Engineer: The target is the nucleoid-associated protein EYN93_15730 from a Planctomycetaceae bacterium, and the design is a 63-residue minibinder.

Target sequence: MFKSIGNMNALMKKAQEMGGRVEELNGRLESETVSGSAGGGMVSVSMTGLGDVISVSIDPQLVEKNECEMIEDLVRAAVNEAREKTKSLHARLTQEMTAELGIPGLTEALENLEPLDDA

Starting binder: SMEVVREIAARLDPRSRRRWGFLVALQMAKEMPPEDYEELYRFLYREFGDAELVEAFREFLSQ

In silico complex, binder last:
Amino acid sequence: MFKSIGNMNALMKKAQEMGGRVEELNGRLESETVSGSAGGGMVSVSMTGLGDVISVSIDPQLVEKNECEMIEDLVRAAVNEAREKTKSLHARLTQEMTAELGIPGLTEALENLEPLDDA
Amino acid sequence: SMEVVREIAARLDPRSRRRWGFLVALQMAKEMPPEDYEELYRFLYREFGDAELVEAFREFLSQ
Repeated sequence: MFKSIGNMNALMKKAQEMGGRVEELNGRLESETVSGSAGGGMVSVSMTGLGDVISVSIDPQLVEKNECEMIEDLVRAAVNEAREKTKSLHARLTQEMTAELGIPGLTEALENLEPLDDA
Repeated sequence: SMEVVREIAARLDPRSRRRWGFLVALQMAKEMPPEDYEELYRFLYREFGDAELVEAFREFLSQ
């Protein structure tokens, strides 16, 4: 198949080692959390590094006042802030994984492949 | 054998699979002359089934 590759066994061993590093990165993203808040903390949202929502907290005063539109706006803002923090976490962890490779532009290329929200 | 690539890809979540596929292809490309890169792109598409991955990798190598 790839006749120009002289040592396919060494290449496959390297691929296995890189697979382990990628699995460790994914495990850290699953275990680490970020949070976003809005309205001076009246709404807060917690997410894993992979973007799974862990919790949403809404100040009871907002519920008592029936401020549905405000609650909706603050939840959206808190979620968007948490999402931006997951992007920062991904960037930091990707940089840690790729630092030894020394390939220009690699971290950015990999970050562009890992969308959190849709693809 | 290429079965290793399939086995690792199968156990990774979709985000990790894309990242890993990119890195594996990059390691392969280091050992190949540029005229053989079309074979590499076909391999990447065949093994990962991910057109966005292939397009991003092709663009990266063309820089």

Where does the binder sit?

Analyst: It lies across a largely helical site that also takes in loops near both ends of the target. The complexes are models, and every binding outcome is predicted from them rather than measured.

Engineer: What happens to the binder with R to Q at position 18, L to F at 23 and F to L at 43?

Analyst: The variant scores far below the start. Originally, R18 hydrogen-bonds to the target's L113 backbone, L23 lies against target M18, L106 and L110, and F43 covers target M1 and F2. The variant cannot be placed reliably, and the substitutions' effects cannot be separated.

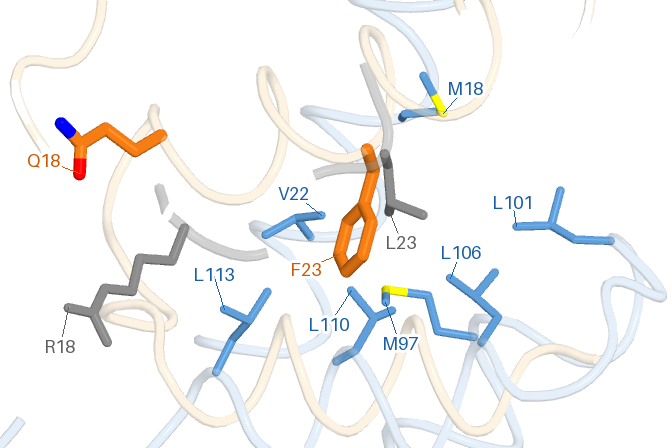
L to F at position 23 and R to Q at 18, overlaid on the earlier pose, with old side chains gray, new ones orange and target residues, including M18, L106 and L113, blue. Only one of the repeated predictions is pictured each time, with dashes for its possible hydrogen bonds; the text counts only contacts that most of the models share.

Engineer: And R to Y at position 19, M to Q at 28 and E to S at 31, all in helix 2?

Analyst: Predicted affinity is much lower. R19 had a salt bridge to target E114, M28 touched target F2, I5 and L11, and E31 met target I5. Polar glutamine may suit that greasy patch poorly, but there is no dependable pose to check.

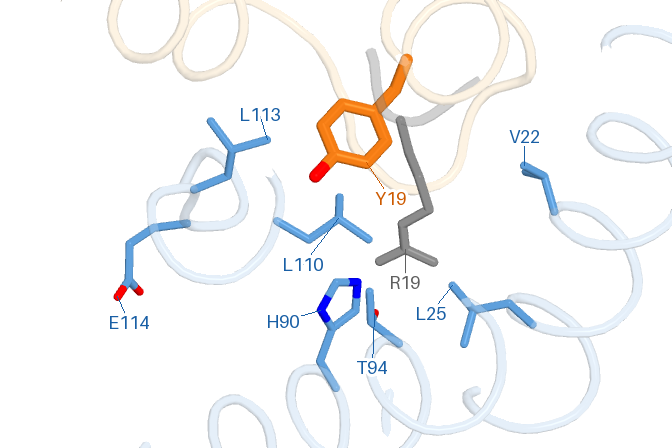
R to Y at position 19, with target L25, L110 and E114.

Engineer: What about S to D at position 1, I to Q at 8 and L to Y at 40?

Analyst: It ranks far lower. In the start, S1 grazes target M12, I8 rests on target Q16 and L40 on target F2. Two hydrophobic side chains become more polar, but the uncertain placement leaves the cause open.

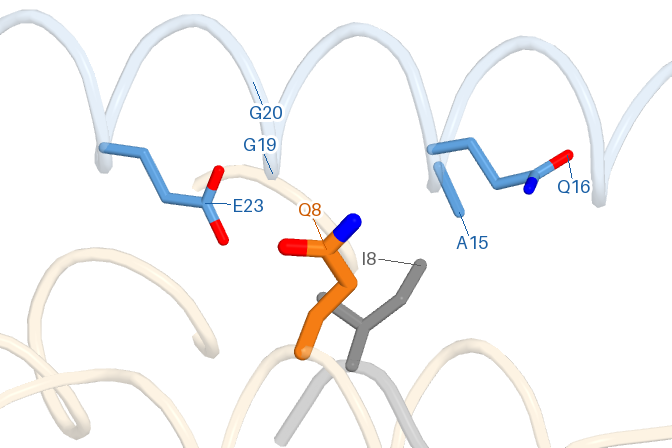
I to Q at position 8, with target Q16, G19 and E23.

Engineer: How does F to R at position 60 fare alone?

Analyst: It comes out far behind in the prediction. From helix 4, the ring covers target I103, G105, L106 and A109. With arginine no convincing pose emerges, which suggests this nonpolar patch accommodates a charge badly.

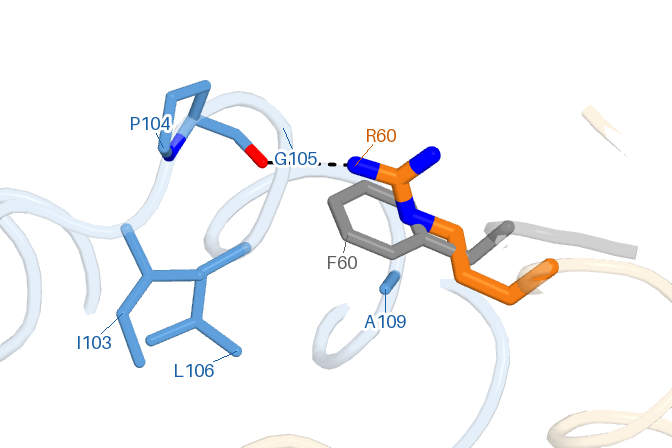
F to R at position 60, with target I103, L106 and A109.

Engineer: In the same helix, A to K at position 56?

Analyst: The ranking is about level. Lysine leans on target L113, which alanine hardly reaches, and binder E39 gains a hydrogen bond to the target's M1 backbone. Neither brings an evident benefit, so the start remains the running best.

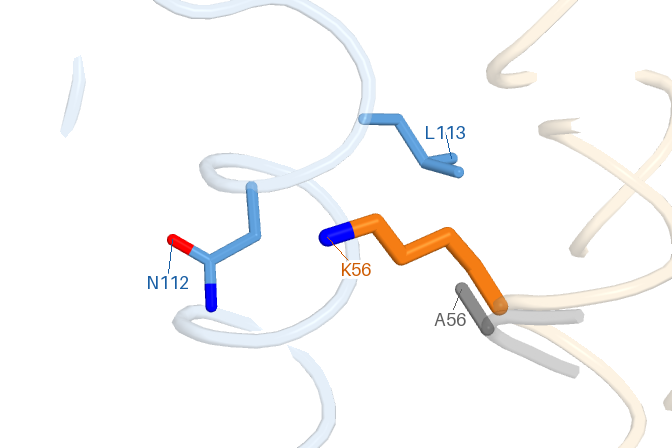
A to K at position 56, with target N112 and L113.

Engineer: What of S to L at position 16, R to M at 19 and W to Y at 20?

Analyst: This scores far above the start and becomes the running best. Serine only skimmed target V22 and N26, whereas leucine settles against both and reaches target L29 and L50. M19 gives up the salt bridge to target E114 but keeps target L25 and L110. Y20 retains tryptophan's hydrogen bond to the target's A15 backbone. Better hydrophobic fit along helix 2 is a plausible reason, though no one substitution can take the credit.

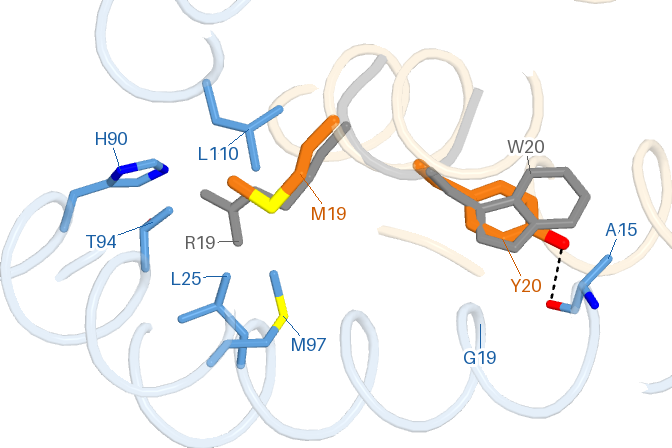
R to M at position 19 and W to Y at 20, with target A15, G19, L25 and L110.

Engineer: Keeping those, what does Q to I at position 27 do?

Analyst: Predicted affinity is much higher. Glutamine brushed target L11 and K14, while isoleucine nestles against both and target M18. A branched hydrocarbon probably complements those side chains, including lysine's nonpolar stem. I27 joins the running best.

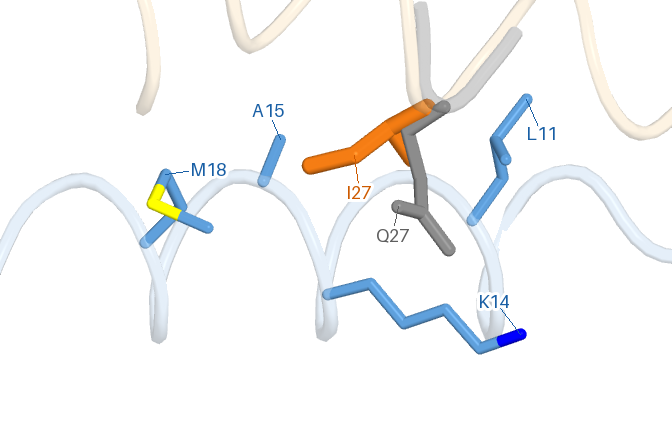
Q to I at position 27, with target L11, K14 and M18.

Engineer: From there, Y to T at position 20, E to D at 39 and L to I at 40?

Analyst: That ranks far below the running best. Threonine loses the hydrogen bond to target A15 and the contacts with target M18 and G19. In helix 3, D39 still meets target F2, but I40 scarcely does. Either loss could matter.

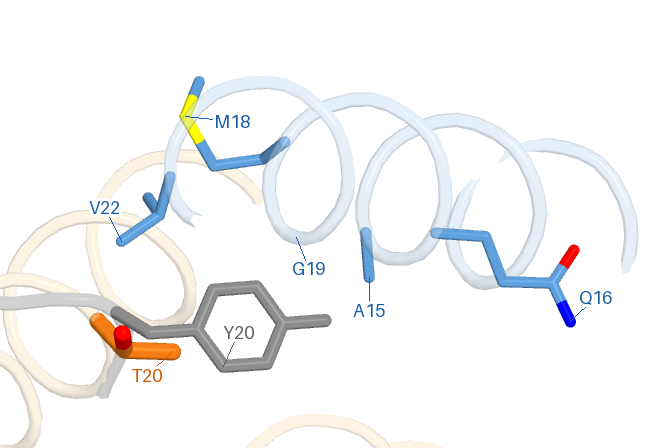
Y to T at position 20, with target A15, M18 and V22.

Engineer: How about Y to F at position 20, I to L at 27 and P to Y at 33?

Analyst: It falls far behind in the prediction. Phenylalanine lacks the hydroxyl for bonding to target A15, leucine reshapes the side chain facing target L11, K14 and M18, and tyrosine replaces a loop proline beside target S4. The new contacts are unknown because the pose is unreliable.

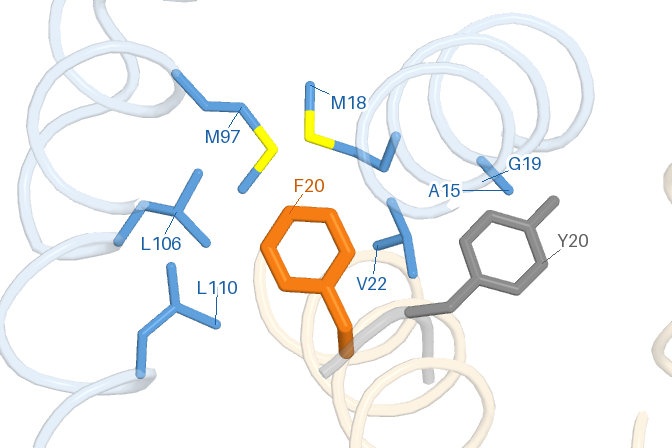
Y to F at position 20, with target A15, M18 and G19.

Engineer: And E to L at position 39 by itself?

Analyst: Predicted affinity is essentially unchanged. Both side chains lie against target F2, so extra hydrophobicity here seems to add little. E39 stays.

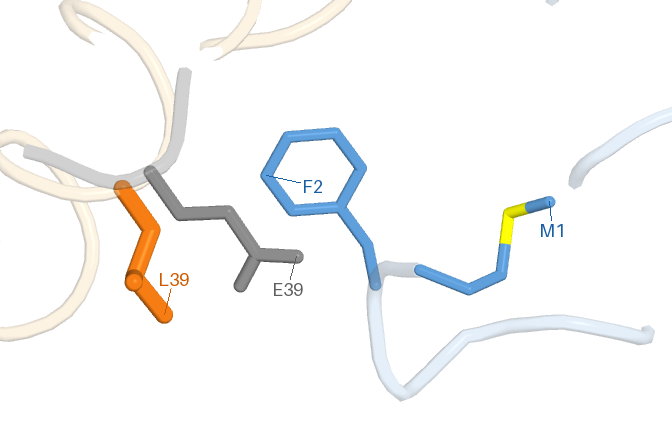
E to L at position 39, with target M1 and F2.

Engineer: What comes of P to S at position 14, E to Q at 39 and D to N at 50?

Analyst: The variant scores below the running best. Positions 14 and 50 lose their faint contact with target L116, while Q39 stays on target F2. Binder L16 also trades target L50 for L25. These shifts offer no clear explanation.

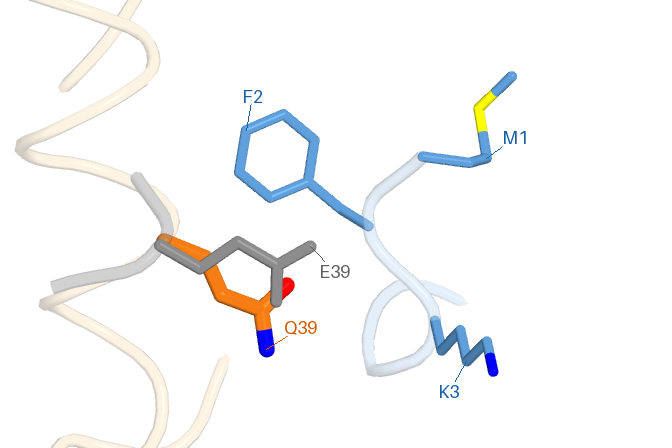
E to Q at position 39, with target M1, F2 and K3.

Engineer: Back in helix 2, F to L at position 22?

Analyst: It ranks much lower. Phenylalanine spans target L106, L110 and L113, but leucine reaches only the latter two, and binder L26 loses target L106 as well. Hydrophobicity alone appears insufficient without the ring's size and shape.

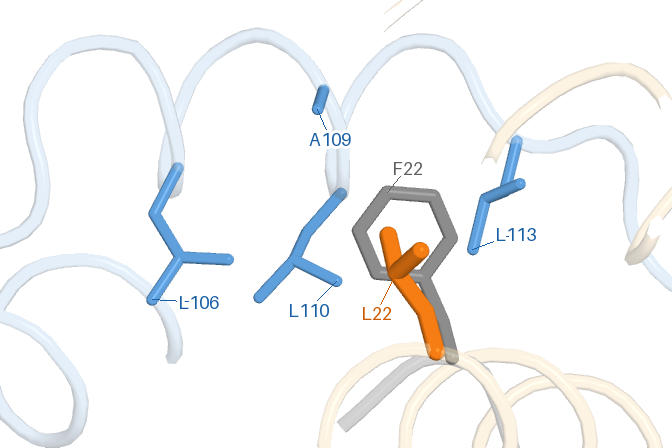
F to L at position 22, with target L106, L110 and L113.

Engineer: What about M to Y at position 19?

Analyst: Predicted affinity is lower. Tyrosine keeps target L25 and L110 and adds target H90 and T94. However, binder R15 loses its salt bridge to target D52, and binder L16 leaves target L50. The ring may fit less comfortably than flexible methionine.

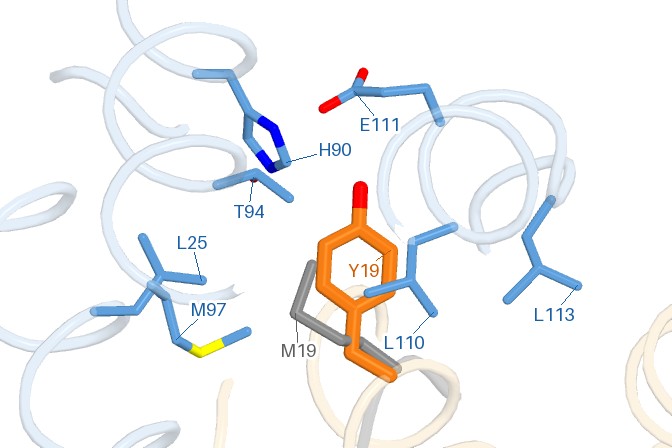
M to Y at position 19, with target L25, H90, T94 and L110.

Engineer: And M to F at position 19?

Analyst: It also scores below the running best, despite adding target V22, H90, T94 and M97 to methionine's contacts. Nothing is lost elsewhere, so neither tyrosine's hydroxyl nor the broken salt bridge explains both results. Ring bulk or rigidity might, although the contacts do not show it.

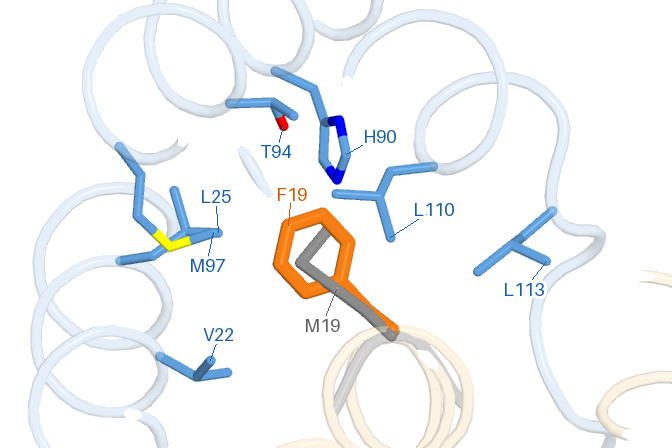
M to F at position 19, with target V22, H90, T94 and M97.

Engineer: How do V to A at position 4, R to F at 18 and E to D at 39 fare?

Analyst: Together they come out behind in the prediction. A4, F18 and D39 still touch target Q16, L113 and F2, respectively. Gone are R18's hydrogen bond to the target's E114 backbone and R15's salt bridge to target D52, either of which may contribute.

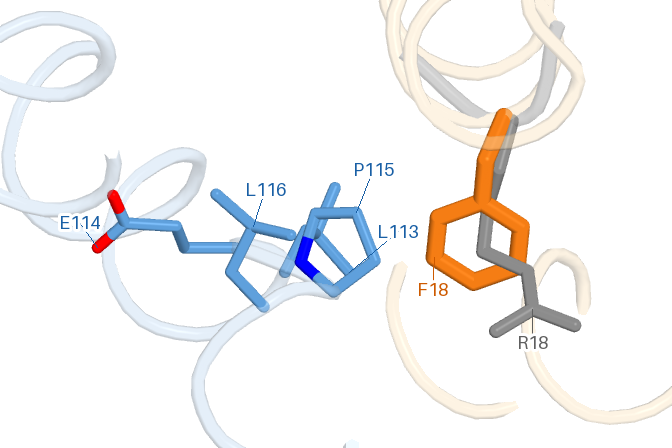
R to F at position 18, with target L113 and E114.

Engineer: What does F to H at position 22 give?

Analyst: A far lower predicted affinity. Like leucine, histidine keeps target L110 and L113 but misses target L106, and here binder I27 also loses target M18. A smaller, polar ring apparently cannot replace phenylalanine among these leucines.

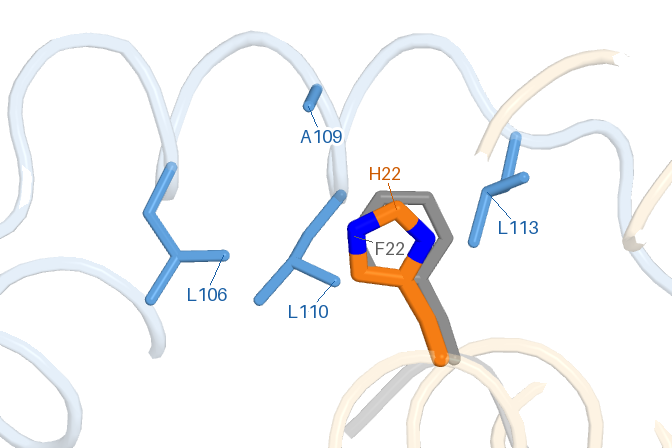
F to H at position 22, with target L106, L110 and L113.

Engineer: And S to E at position 1, R to P at 18 and E to K at 52?

Analyst: It roughly ties with the running best and is not kept. Position 1 remains peripheral. Proline loses the hydrogen bond to target E114 and most contact with target L113, while K52 removes a negative charge near target D117. These effects may cancel, or each may be small.

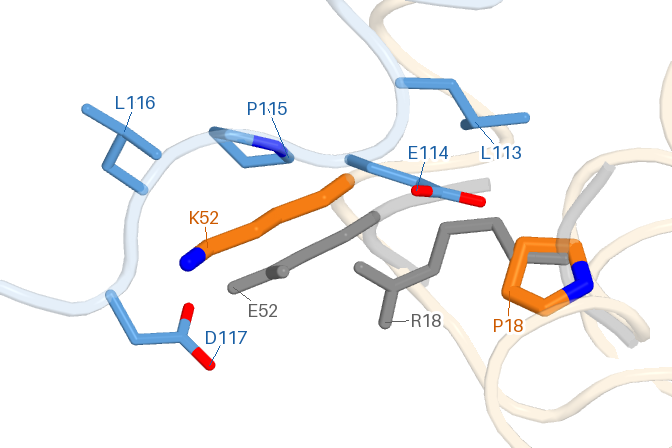
R to P at position 18 and E to K at 52, with target L113, E114 and D117.

Engineer: What about Y to F at position 20 on its own?

Analyst: That ranks lower. The ring stays against target G19 and V22 but loses target M18 and the hydrogen bond to the target's A15 backbone. Only the hydroxyl differs, so that bond probably helps anchor the ring. The drop is smaller than when positions 27 and 33 changed too, implying an added cost from one or both.

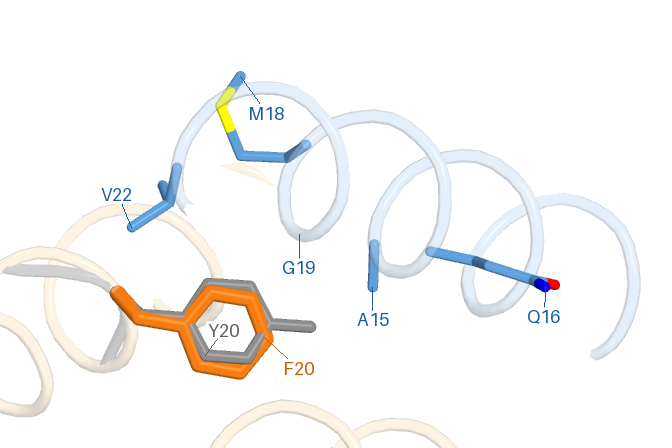
Y to F at position 20, with target A15, M18, G19 and V22.

Engineer: And P to R at position 14, L to M at 23 and M to F at 32?

Analyst: The prediction hardly moves, so the running best stands. R14 gains a salt bridge to target D118. M23 keeps target M18, L106 and L110, and F32 keeps target F2 and I5. Binder I27 and M28 both lose target L11, perhaps offsetting any gain.

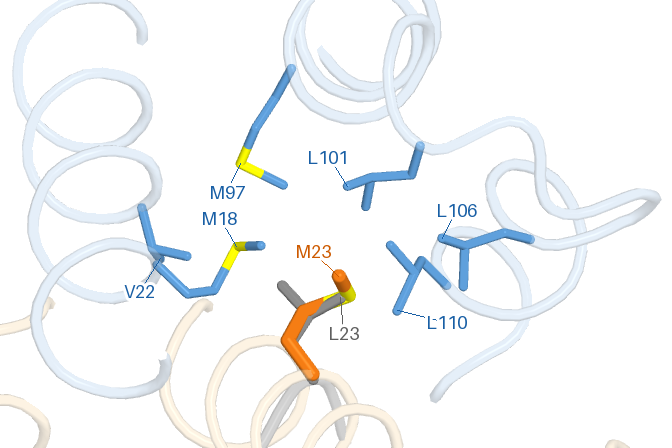
L to M at position 23, with target M18, L106 and L110.

Engineer: Which design ranks highest overall?

Analyst: The one with S to L at position 16, R to M at 19, W to Y at 20 and Q to I at 27. It scores far above the start, with a confidently modeled interface.

Its sequence: SMEVVREIAARLDPRLRRMYGFLVALIMAKEMPPEDYEELYRFLYREFGDAELVEAFREFLSQ

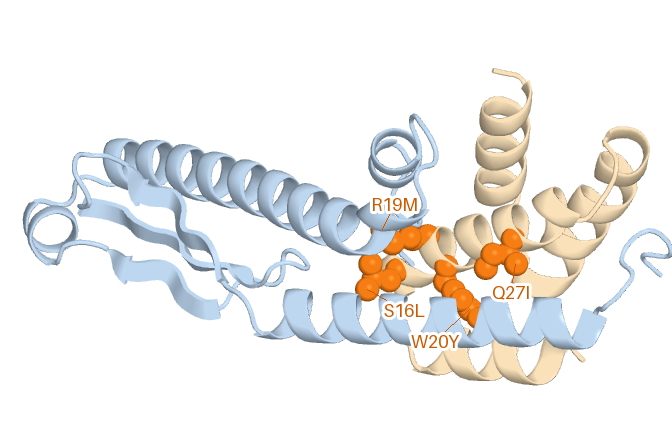
The whole final complex, with the target pale blue, the binder pale orange and side chains that differ from the start as orange spheres.

Engineer: What does this target want from a binder?

Analyst: The predictions favor a closely fitted hydrophobic face on helix 2. That means binder L16 toward target L29 and L50, flexible M19 against target L25 and L110, and branched I27 beside target L11, K14 and M18. Position 20 does best with a ring that can also hydrogen-bond to the target's A15 backbone. Phenylalanines at 22 and 60 cover the patch around target L106, alongside binder L23 and L26. Binder M28, M32, L40 and F43 surround target F2, though their separate contributions are unresolved.

The predictions disfavor aromatic rings at 19, removing the hydroxyl at 20, smaller side chains at 22 and arginine at 60. Leucine at 39 and lysine at 56 make little difference. Overall, they favor side chains whose shape and polarity match the local surface over those that simply touch more of it.